A lone tryptophan sits on a strand beside a helix in this PadR family transcriptional regulator from the TACK group. Together, strand and helix form most of the site for a 90-residue minibinder.

Target sequence: MSEEEKRDAIIPRGYGHPHHHCHHPHPPIPPGPFIEFKGTPLRGLLHMAILSIVRSKPTHGGEIQQTLKDKFDIDVPKPLVYGLLRIMEHQGLLTSNWEIKESGPARRVYTITDEGLEYLTMTLDRLKKAKNIIEQIIAELSK

Starting binder: GKKKLTLEEMEKLLKKFKKEAEKNKDEEQSKEEREKLQKIFFAFMKALDEDFDYSDLDMSPDDFKGFSLEDLYDQMKEFYKIKKDLIEEQ

Backbone model:
Amino acid sequence: MSEEEKRDAIIPRGYGHPHHHCHHPHPPIPPGPFIEFKGTPLRGLLHMAILSIVRSKPTHGGEIQQTLKDKFDIDVPKPLVYGLLRIMEHQGLLTSNWEIKESGPARRVYTITDEGLEYLTMTLDRLKKAKNIIEQIIAELSK
Amino acid sequence: GKKKLTLEEMEKLLKKFKKEAEKNKDEEQSKEEREKLQKIFFAFMKALDEDFDYSDLDMSPDDFKGFSLEDLYDQMKEFYKIKKDLIEEQ
């Protein structure tokens, strides 16, 4: 058993989920909200930000990138956002359809899935717990 | 026609890009490197996703500023993990 498989076994992948490797593919569980990207804790927060944007309304990739910047102050290159959206759809967190417009090119519009909503709920709970820890640390350091 | 990457092909690409990412980790990105990254990124996305359509993307080499070989390697590794997990779970 690899060291990474041991670490994955320590962290539950979902409440009430059986640990049998026999019936259905498990969706990959993205890392928690505080993983670093180029020295910042971005990757897990990026997943949550994207899911929150798509949950509020069906959204295309250009609008998602702009909203990440405008609402969350997350400024990342287009290929990172577009590639991540394709990854998240293959993970089952998002689905997409083409929006037919009267004029101009069709656009791929992303919608959150039931699995994406479940992931968002689990990740939010982890974020709330992390927030409480951070607040306690800040309180101690502020004495 | 349309050609999906096999696990063996993805593994070879991951090893190649990991080697290149380690060489270029501290180096400033040139315009030619951005153009190469764009071509590899589009080829990878087209191979991975049969529904991928270039018209959905309004990207030029300038849009690859701040997107490194390491970022591309990380995305390829994530896709490889997804495909590997699906095969092993079946």

All structures and outcomes here are computed rather than measured. Substitutions are always in the binder, and each trial builds on the baseline, the best design so far.

## Trial 1: Phe41Tyr and Phe79Thr

Phe41 rests on target Pro79, while the binder's Phe79 covers target Arg86, Ile87 and His90. Is a variant with tyrosine and threonine here predicted to bind more strongly than the baseline, or more weakly?

Result: More weakly. Tyr41 adds hydrogen bonds to the target backbone at Pro79 and Gly83, but Thr79 only grazes Ile87. Losing the ring's broad contact probably outweighs the new bonds.

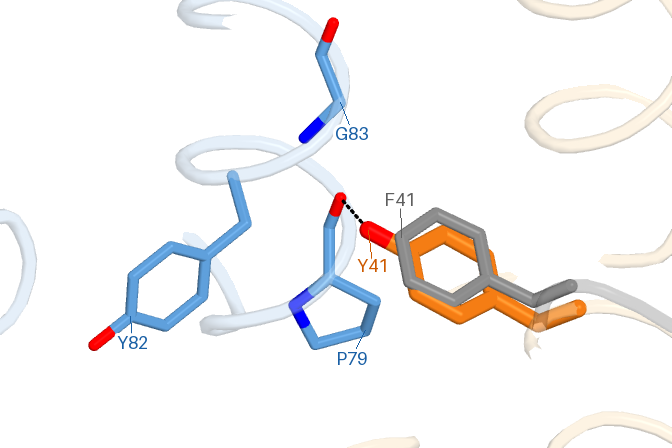
Phe41Tyr, with the old side chain gray, the new one orange, and target Pro79, Tyr82 and Gly83 blue. Here and below, any dashes link polar atoms that lie close in one sampled model; the text goes by what most predictions agree on, which may be fewer bonds.

## Trial 2: Ser68Ala and Glu78Gln

Ser68, in a loop, has no lasting contact, and Glu78 in helix 3 leans on target Ile87. Should these substitutions give the target a stronger partner?

Result: No, a weaker one is predicted. Ala68 reaches target Pro77, but Gln78 leaves Ile87 and merely brushes Arg43. The lost packing may matter, though the pose also shifts.

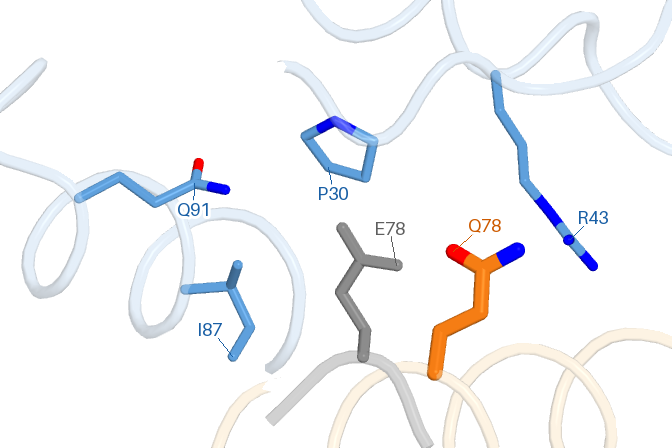
Glu78Gln beside target Arg43, Ile87 and Gln91.

## Trial 3: Phe41Tyr and Leu48Met

Both positions lie in helix 2, where Phe41 meets target Pro79 and Leu48 has no regular partner. Would you estimate that binding strengthens, weakens or holds?

Result: It strengthens, by the computed estimate, and this becomes the baseline. Tyr41 again bonds to the backbone of target Pro79 and Gly83, while Met48 stays off the interface. The hydroxyl plausibly adds a polar anchor without sacrificing ring packing, but neither substitution is tested alone.

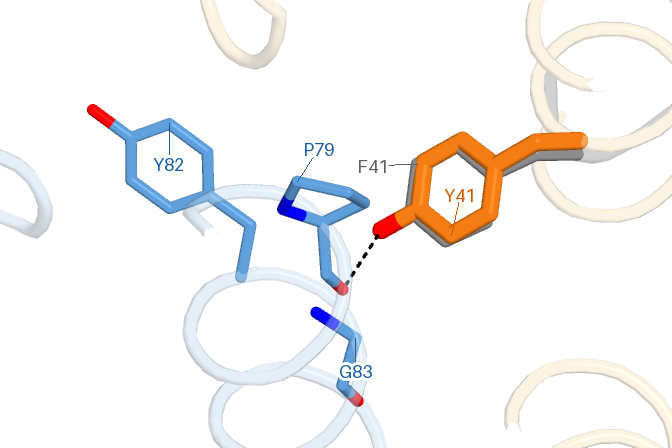
Phe41Tyr with target Pro79, Tyr82 and Gly83.

## Trial 4: Lys18Met and Phe79Gln

Lys18 in helix 1 makes no stable contact, whereas Phe79 spans target Arg86, Ile87 and His90. Which describes this variant, a stronger binder or a weaker one?

Result: A weaker one, as modelled. Met18 is also unengaged, and Gln79 keeps target Arg86 and Ile87 but misses His90. A flexible amide seems a poor replacement for a flat, nonpolar ring.

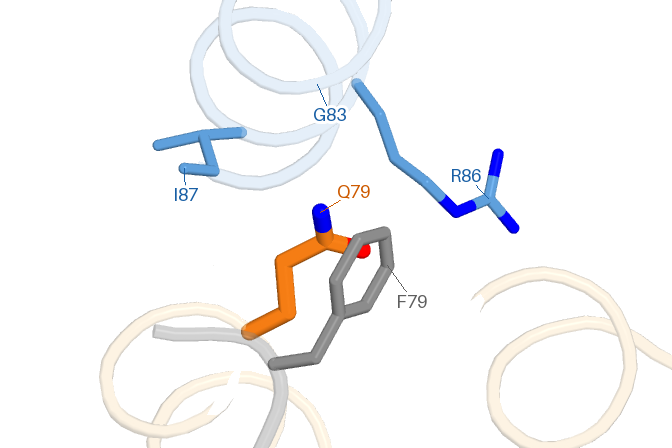
Phe79Gln near target Arg86 and Ile87, with the old binder laid onto the new pose.

## Trial 5: Leu57Ser and Gly66Val

In the binder's loop, Leu57 has no persistent contact and Gly66 skims target Pro77. Does the target gain a stronger partner?

Result: No, a far weaker one is predicted. Ser57 hardly reaches target Tyr82, Val66 finds no partner, and hydrogen bonds to target Gly83 and Lys78 disappear. Glycine allows bends that valine resists, and leucine may support the loop, so altered loop shape is a possible cause.

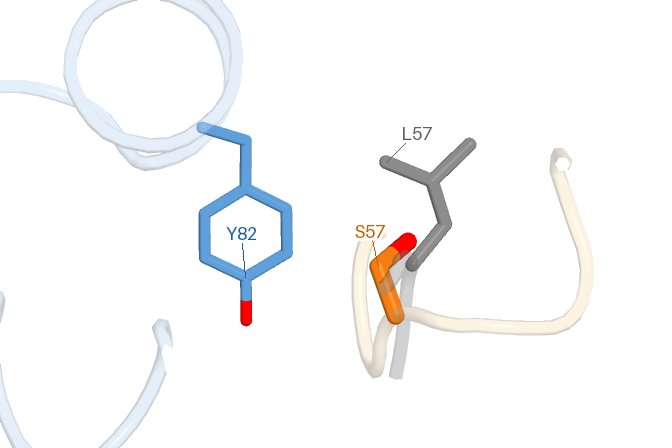
Leu57Ser near target Tyr82, with the old binder laid onto the new pose.

## Trial 6: Asp53Phe and Phe64Asn

Loop residues Asp53 and Phe64 touch target Trp98 and Pro79, respectively. Does adding one ring and removing another strengthen, weaken or preserve binding?

Result: It greatly weakens predicted binding. Phe53 still meets target Trp98, but both Asn64 and Tyr41 lose their packing against target Pro79. Uncovering that nonpolar proline is the likely cost.

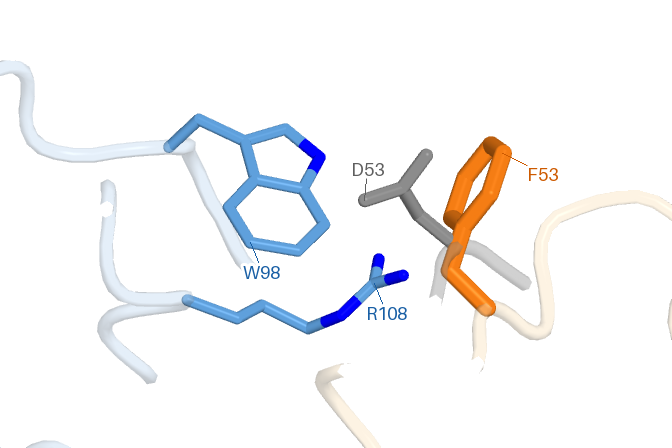
Asp53Phe beside target Trp98 and Arg108.

## Trial 7: Met59Leu and Glu78Met

Met59 in the loop lies against target Lys78, Pro79 and Tyr82. Glu78 touches target Ile87 and forms a salt bridge with Arg43. Is the variant a stronger binder or a weaker one?

Result: A stronger one, by prediction, and it becomes the baseline. Leu59 keeps the same partners, and Met78 retains target Ile87 without the salt bridge. The pose shifts, bringing binder Phe52 onto target Arg86, Trp98 and Arg108, while Tyr41 loses its bond to target Gly83. Methionine may suit the nonpolar isoleucine better, though either substitution could be responsible.

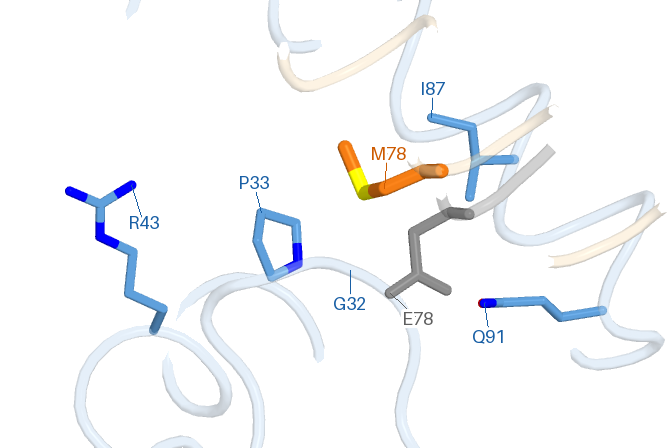
Glu78Met with target Arg43, Ile87 and Gln91.

## Trial 8: Asp74Glu and Phe79Gln

In helix 3, Asp74 now has no regular partner, and Phe79 still covers target Arg86, Ile87 and His90. Would this pair make a stronger partner than the baseline?

Result: No, a much weaker one, as computed. Glu74 forms a salt bridge with target Arg43, and Gln79 touches Ile87 and hydrogen-bonds to His90. These polar gains apparently cannot replace the ring's packing.

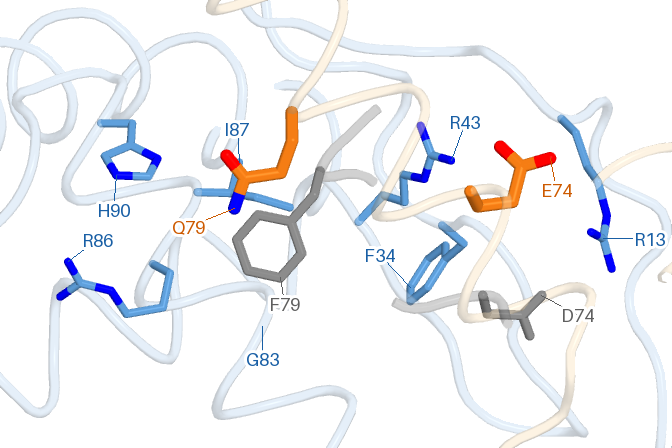
Phe79Gln and Asp74Glu with target Arg43, Arg86, Ile87 and His90.

## Trial 9: Phe79Gln and Ile82Val

Phe79 and Ile82, a helical turn apart, share target Ile87 and His90, and also reach Arg86 and Gln91, respectively. What is your estimate: is binding strengthened, weakened or preserved?

Result: Weakened, in the prediction. Gln79 bonds to target His90 and Val82 keeps His90 and Gln91, but neither holds Ile87. Reduced hydrophobic cover probably explains the decline.

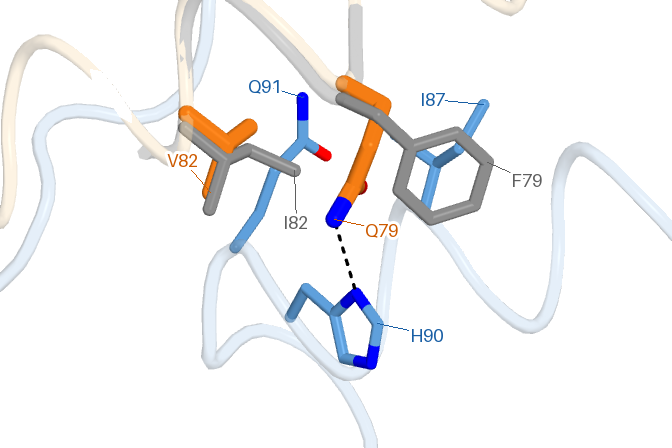
Ile82Val and Phe79Gln near target Ile87, His90 and Gln91, with the old binder laid onto the new pose.

## Trial 10: Asp74Glu and Gln75Met

Asp74 is unengaged, while its neighbor Gln75 hydrogen-bonds to the backbone of target Leu80 and rests on Gly83 and Ile87. Do you expect a stronger binder or a weaker one?

Result: A far weaker one is predicted. Glu74 finds no partner, and Met75 moves onto target Pro79 and Leu80. Methionine resembles glutamine in length but lacks its amide, so the missing backbone bond is a likely cause.

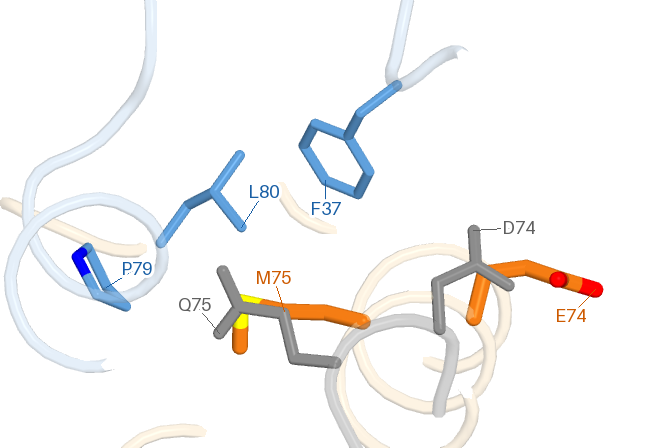
Gln75Met and Asp74Glu near target Phe37, Pro79 and Leu80, with the old binder laid onto the new pose.

## Trial 11: Gln75Met and Lys81Glu

Gln75 bonds to target Leu80, and Lys81, further along helix 3, makes no lasting contact. Does methionine plus a charge reversal give the target a stronger partner?

Result: No, a much weaker one, as modelled. The binder sits differently, with Met75 on target Phe37, Pro79 and Leu80, and Glu81 on target Ile35. This suggests that Gln75 helps set the orientation, although the charge reversal may contribute.

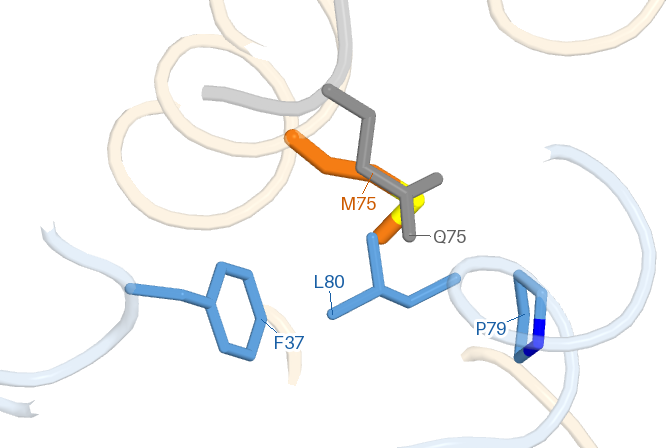
Gln75Met near target Phe37, Pro79 and Leu80, with the old binder laid onto the new pose.

## Trial 12: Glu8Asp and Gln75Met

Glu8 in helix 1 is outside the interface, while Gln75 engages target Leu80, Gly83 and Ile87. Does this pairing strengthen, weaken or preserve binding?

Result: It weakens binding, by the computed estimate. Asp8 stays out of contact, and Met75 touches target Leu80 and Gly83 without the hydrogen bond. Declines alongside three different companions point toward Gln75Met as the common cause.

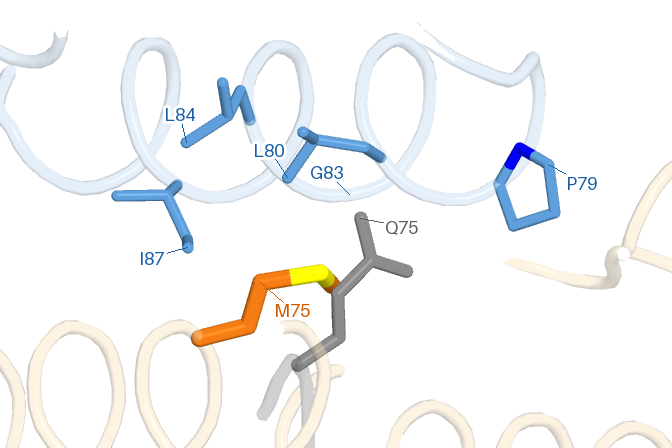
Gln75Met with target Leu80, Gly83 and Ile87.

## Trial 13: Asp49Asn and Asp74Trp

Asp49 in the loop forms a salt bridge with target Arg86 and a hydrogen bond with His90, whereas Asp74 has no stable partner. With both charges removed, is the binder stronger or weaker?

Result: Far weaker, by prediction. Asn49 keeps the hydrogen bond but loses the salt bridge, Trp74 settles on nothing, and binder Phe52 leaves target Trp98 and Arg108. The charge opposite target Arg86 probably matters, though tryptophan's bulk could also disturb the pose.

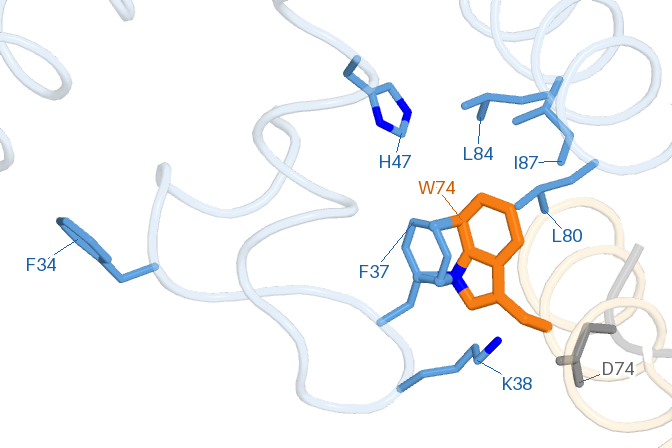
Asp74Trp with target Phe34, Phe37, Leu80 and Leu84.

## Trial 14: Phe52Leu and Phe79Glu

Phe52 in the loop contacts target Arg86, Trp98 and Arg108, and Phe79 contacts target Arg86, Ile87 and His90. Does replacing both rings yield a stronger partner?

Result: No, a far weaker one is computed. Leu52 loses target Arg86, while Glu79 forms a salt bridge with that arginine but leaves His90. Once again, a polar gain seems not to repay lost aromatic packing.

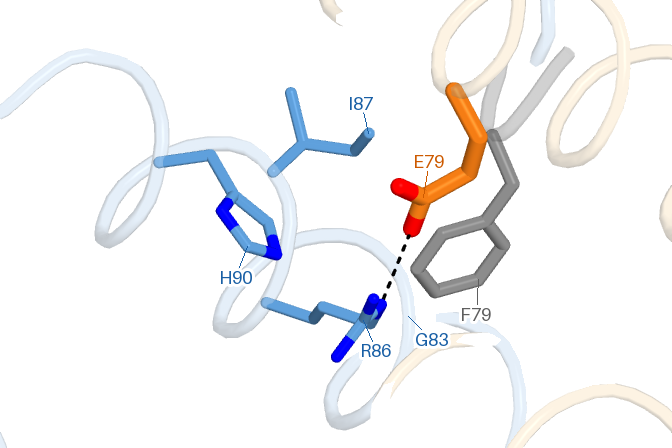
Phe79Glu beside target Arg86, Ile87 and His90.

## Trial 15: Leu57Met and Leu59Glu

Leu57 now bridges target Tyr82 and Trp98, and Leu59 covers target Lys78, Pro79 and Tyr82. Would you estimate that binding rises, falls or holds?

Result: Predicted binding falls sharply. In a different pose, Met57 meets target Lys78 and Tyr82, and Glu59 scarcely reaches Lys78. Despite the lysine's charge, this patch appears to prefer a nonpolar partner.

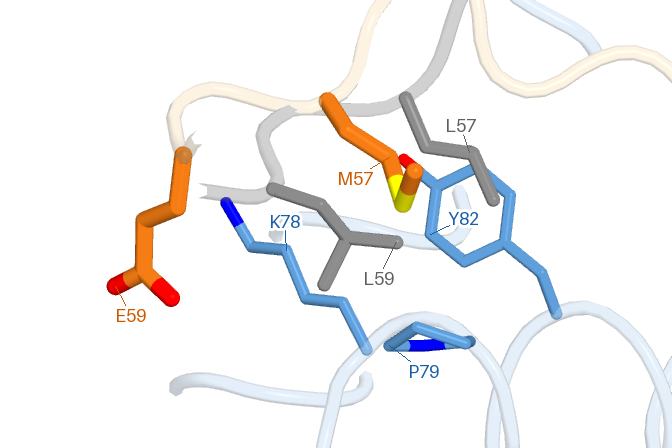
Leu57Met and Leu59Glu near target Lys78, Pro79 and Tyr82, with the old binder laid onto the new pose.

## Trial 16: Leu57Phe and Phe64Leu

Leu57 touches target Tyr82 and Trp98, and Phe64 rests on target Pro79. Does swapping their side chains make a stronger binder or a weaker one?

Result: A much weaker one, as predicted. The binder docks differently, with Leu64 still on target Pro79 and Phe57 keeping only Tyr82. Both positions remain hydrophobic, so shape probably matters too.

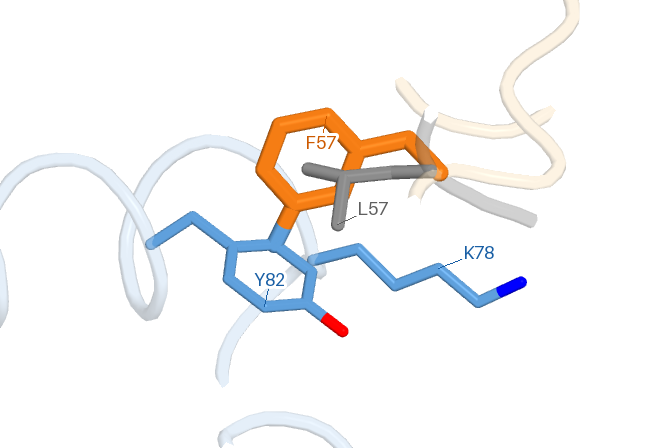
Leu57Phe near target Lys78 and Tyr82, with the old binder laid onto the new pose.

## What this target wants

The best design comes from trial 7 and carries Phe41Tyr, Leu48Met, Met59Leu and Glu78Met. It is predicted to bind far better than the starting binder, with a confidently modelled interface.

Final binder: GKKKLTLEEMEKLLKKFKKEAEKNKDEEQSKEEREKLQKIYFAFMKAMDEDFDYSDLDLSPDDFKGFSLEDLYDQMKMFYKIKKDLIEEQ

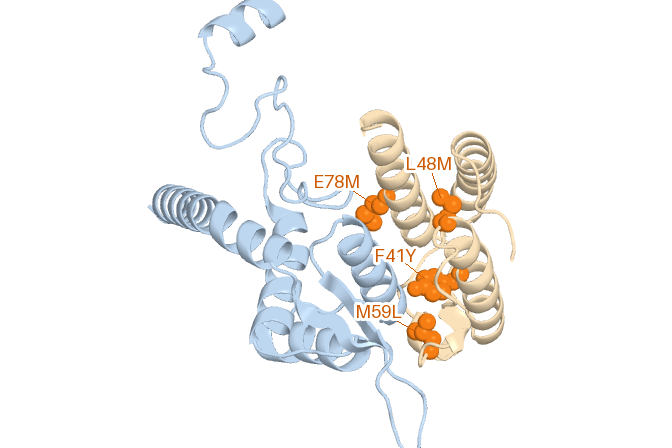
The final complex, with the target pale blue, the binder pale orange, and side chains that differ from the start as orange spheres.

The predictions favor nonpolar cover along the target's helix. Binder Tyr41, Leu59, Phe64 and Phe67 surround target Pro79, while binder Met78, Phe79 and Ile82 cover the patch around target Ile87 and His90. Toward the strand, an aromatic ring at binder position 52 and a leucine at 57 meet target Trp98.

They also favor a few well-placed polar groups: the binder's Gln75 amide and Tyr41 hydroxyl bonded to the target backbone, and its negatively charged Asp49 opposite target Arg86.

Because substitutions come in pairs, individual roles remain inferences. The most consistent warnings are against a polar replacement for binder Phe79 and against methionine in place of Gln75. The predictions also disfavor variants that put a charge at binder position 59 or replace Leu57 or Phe64, and those that trade close packing for a new salt bridge.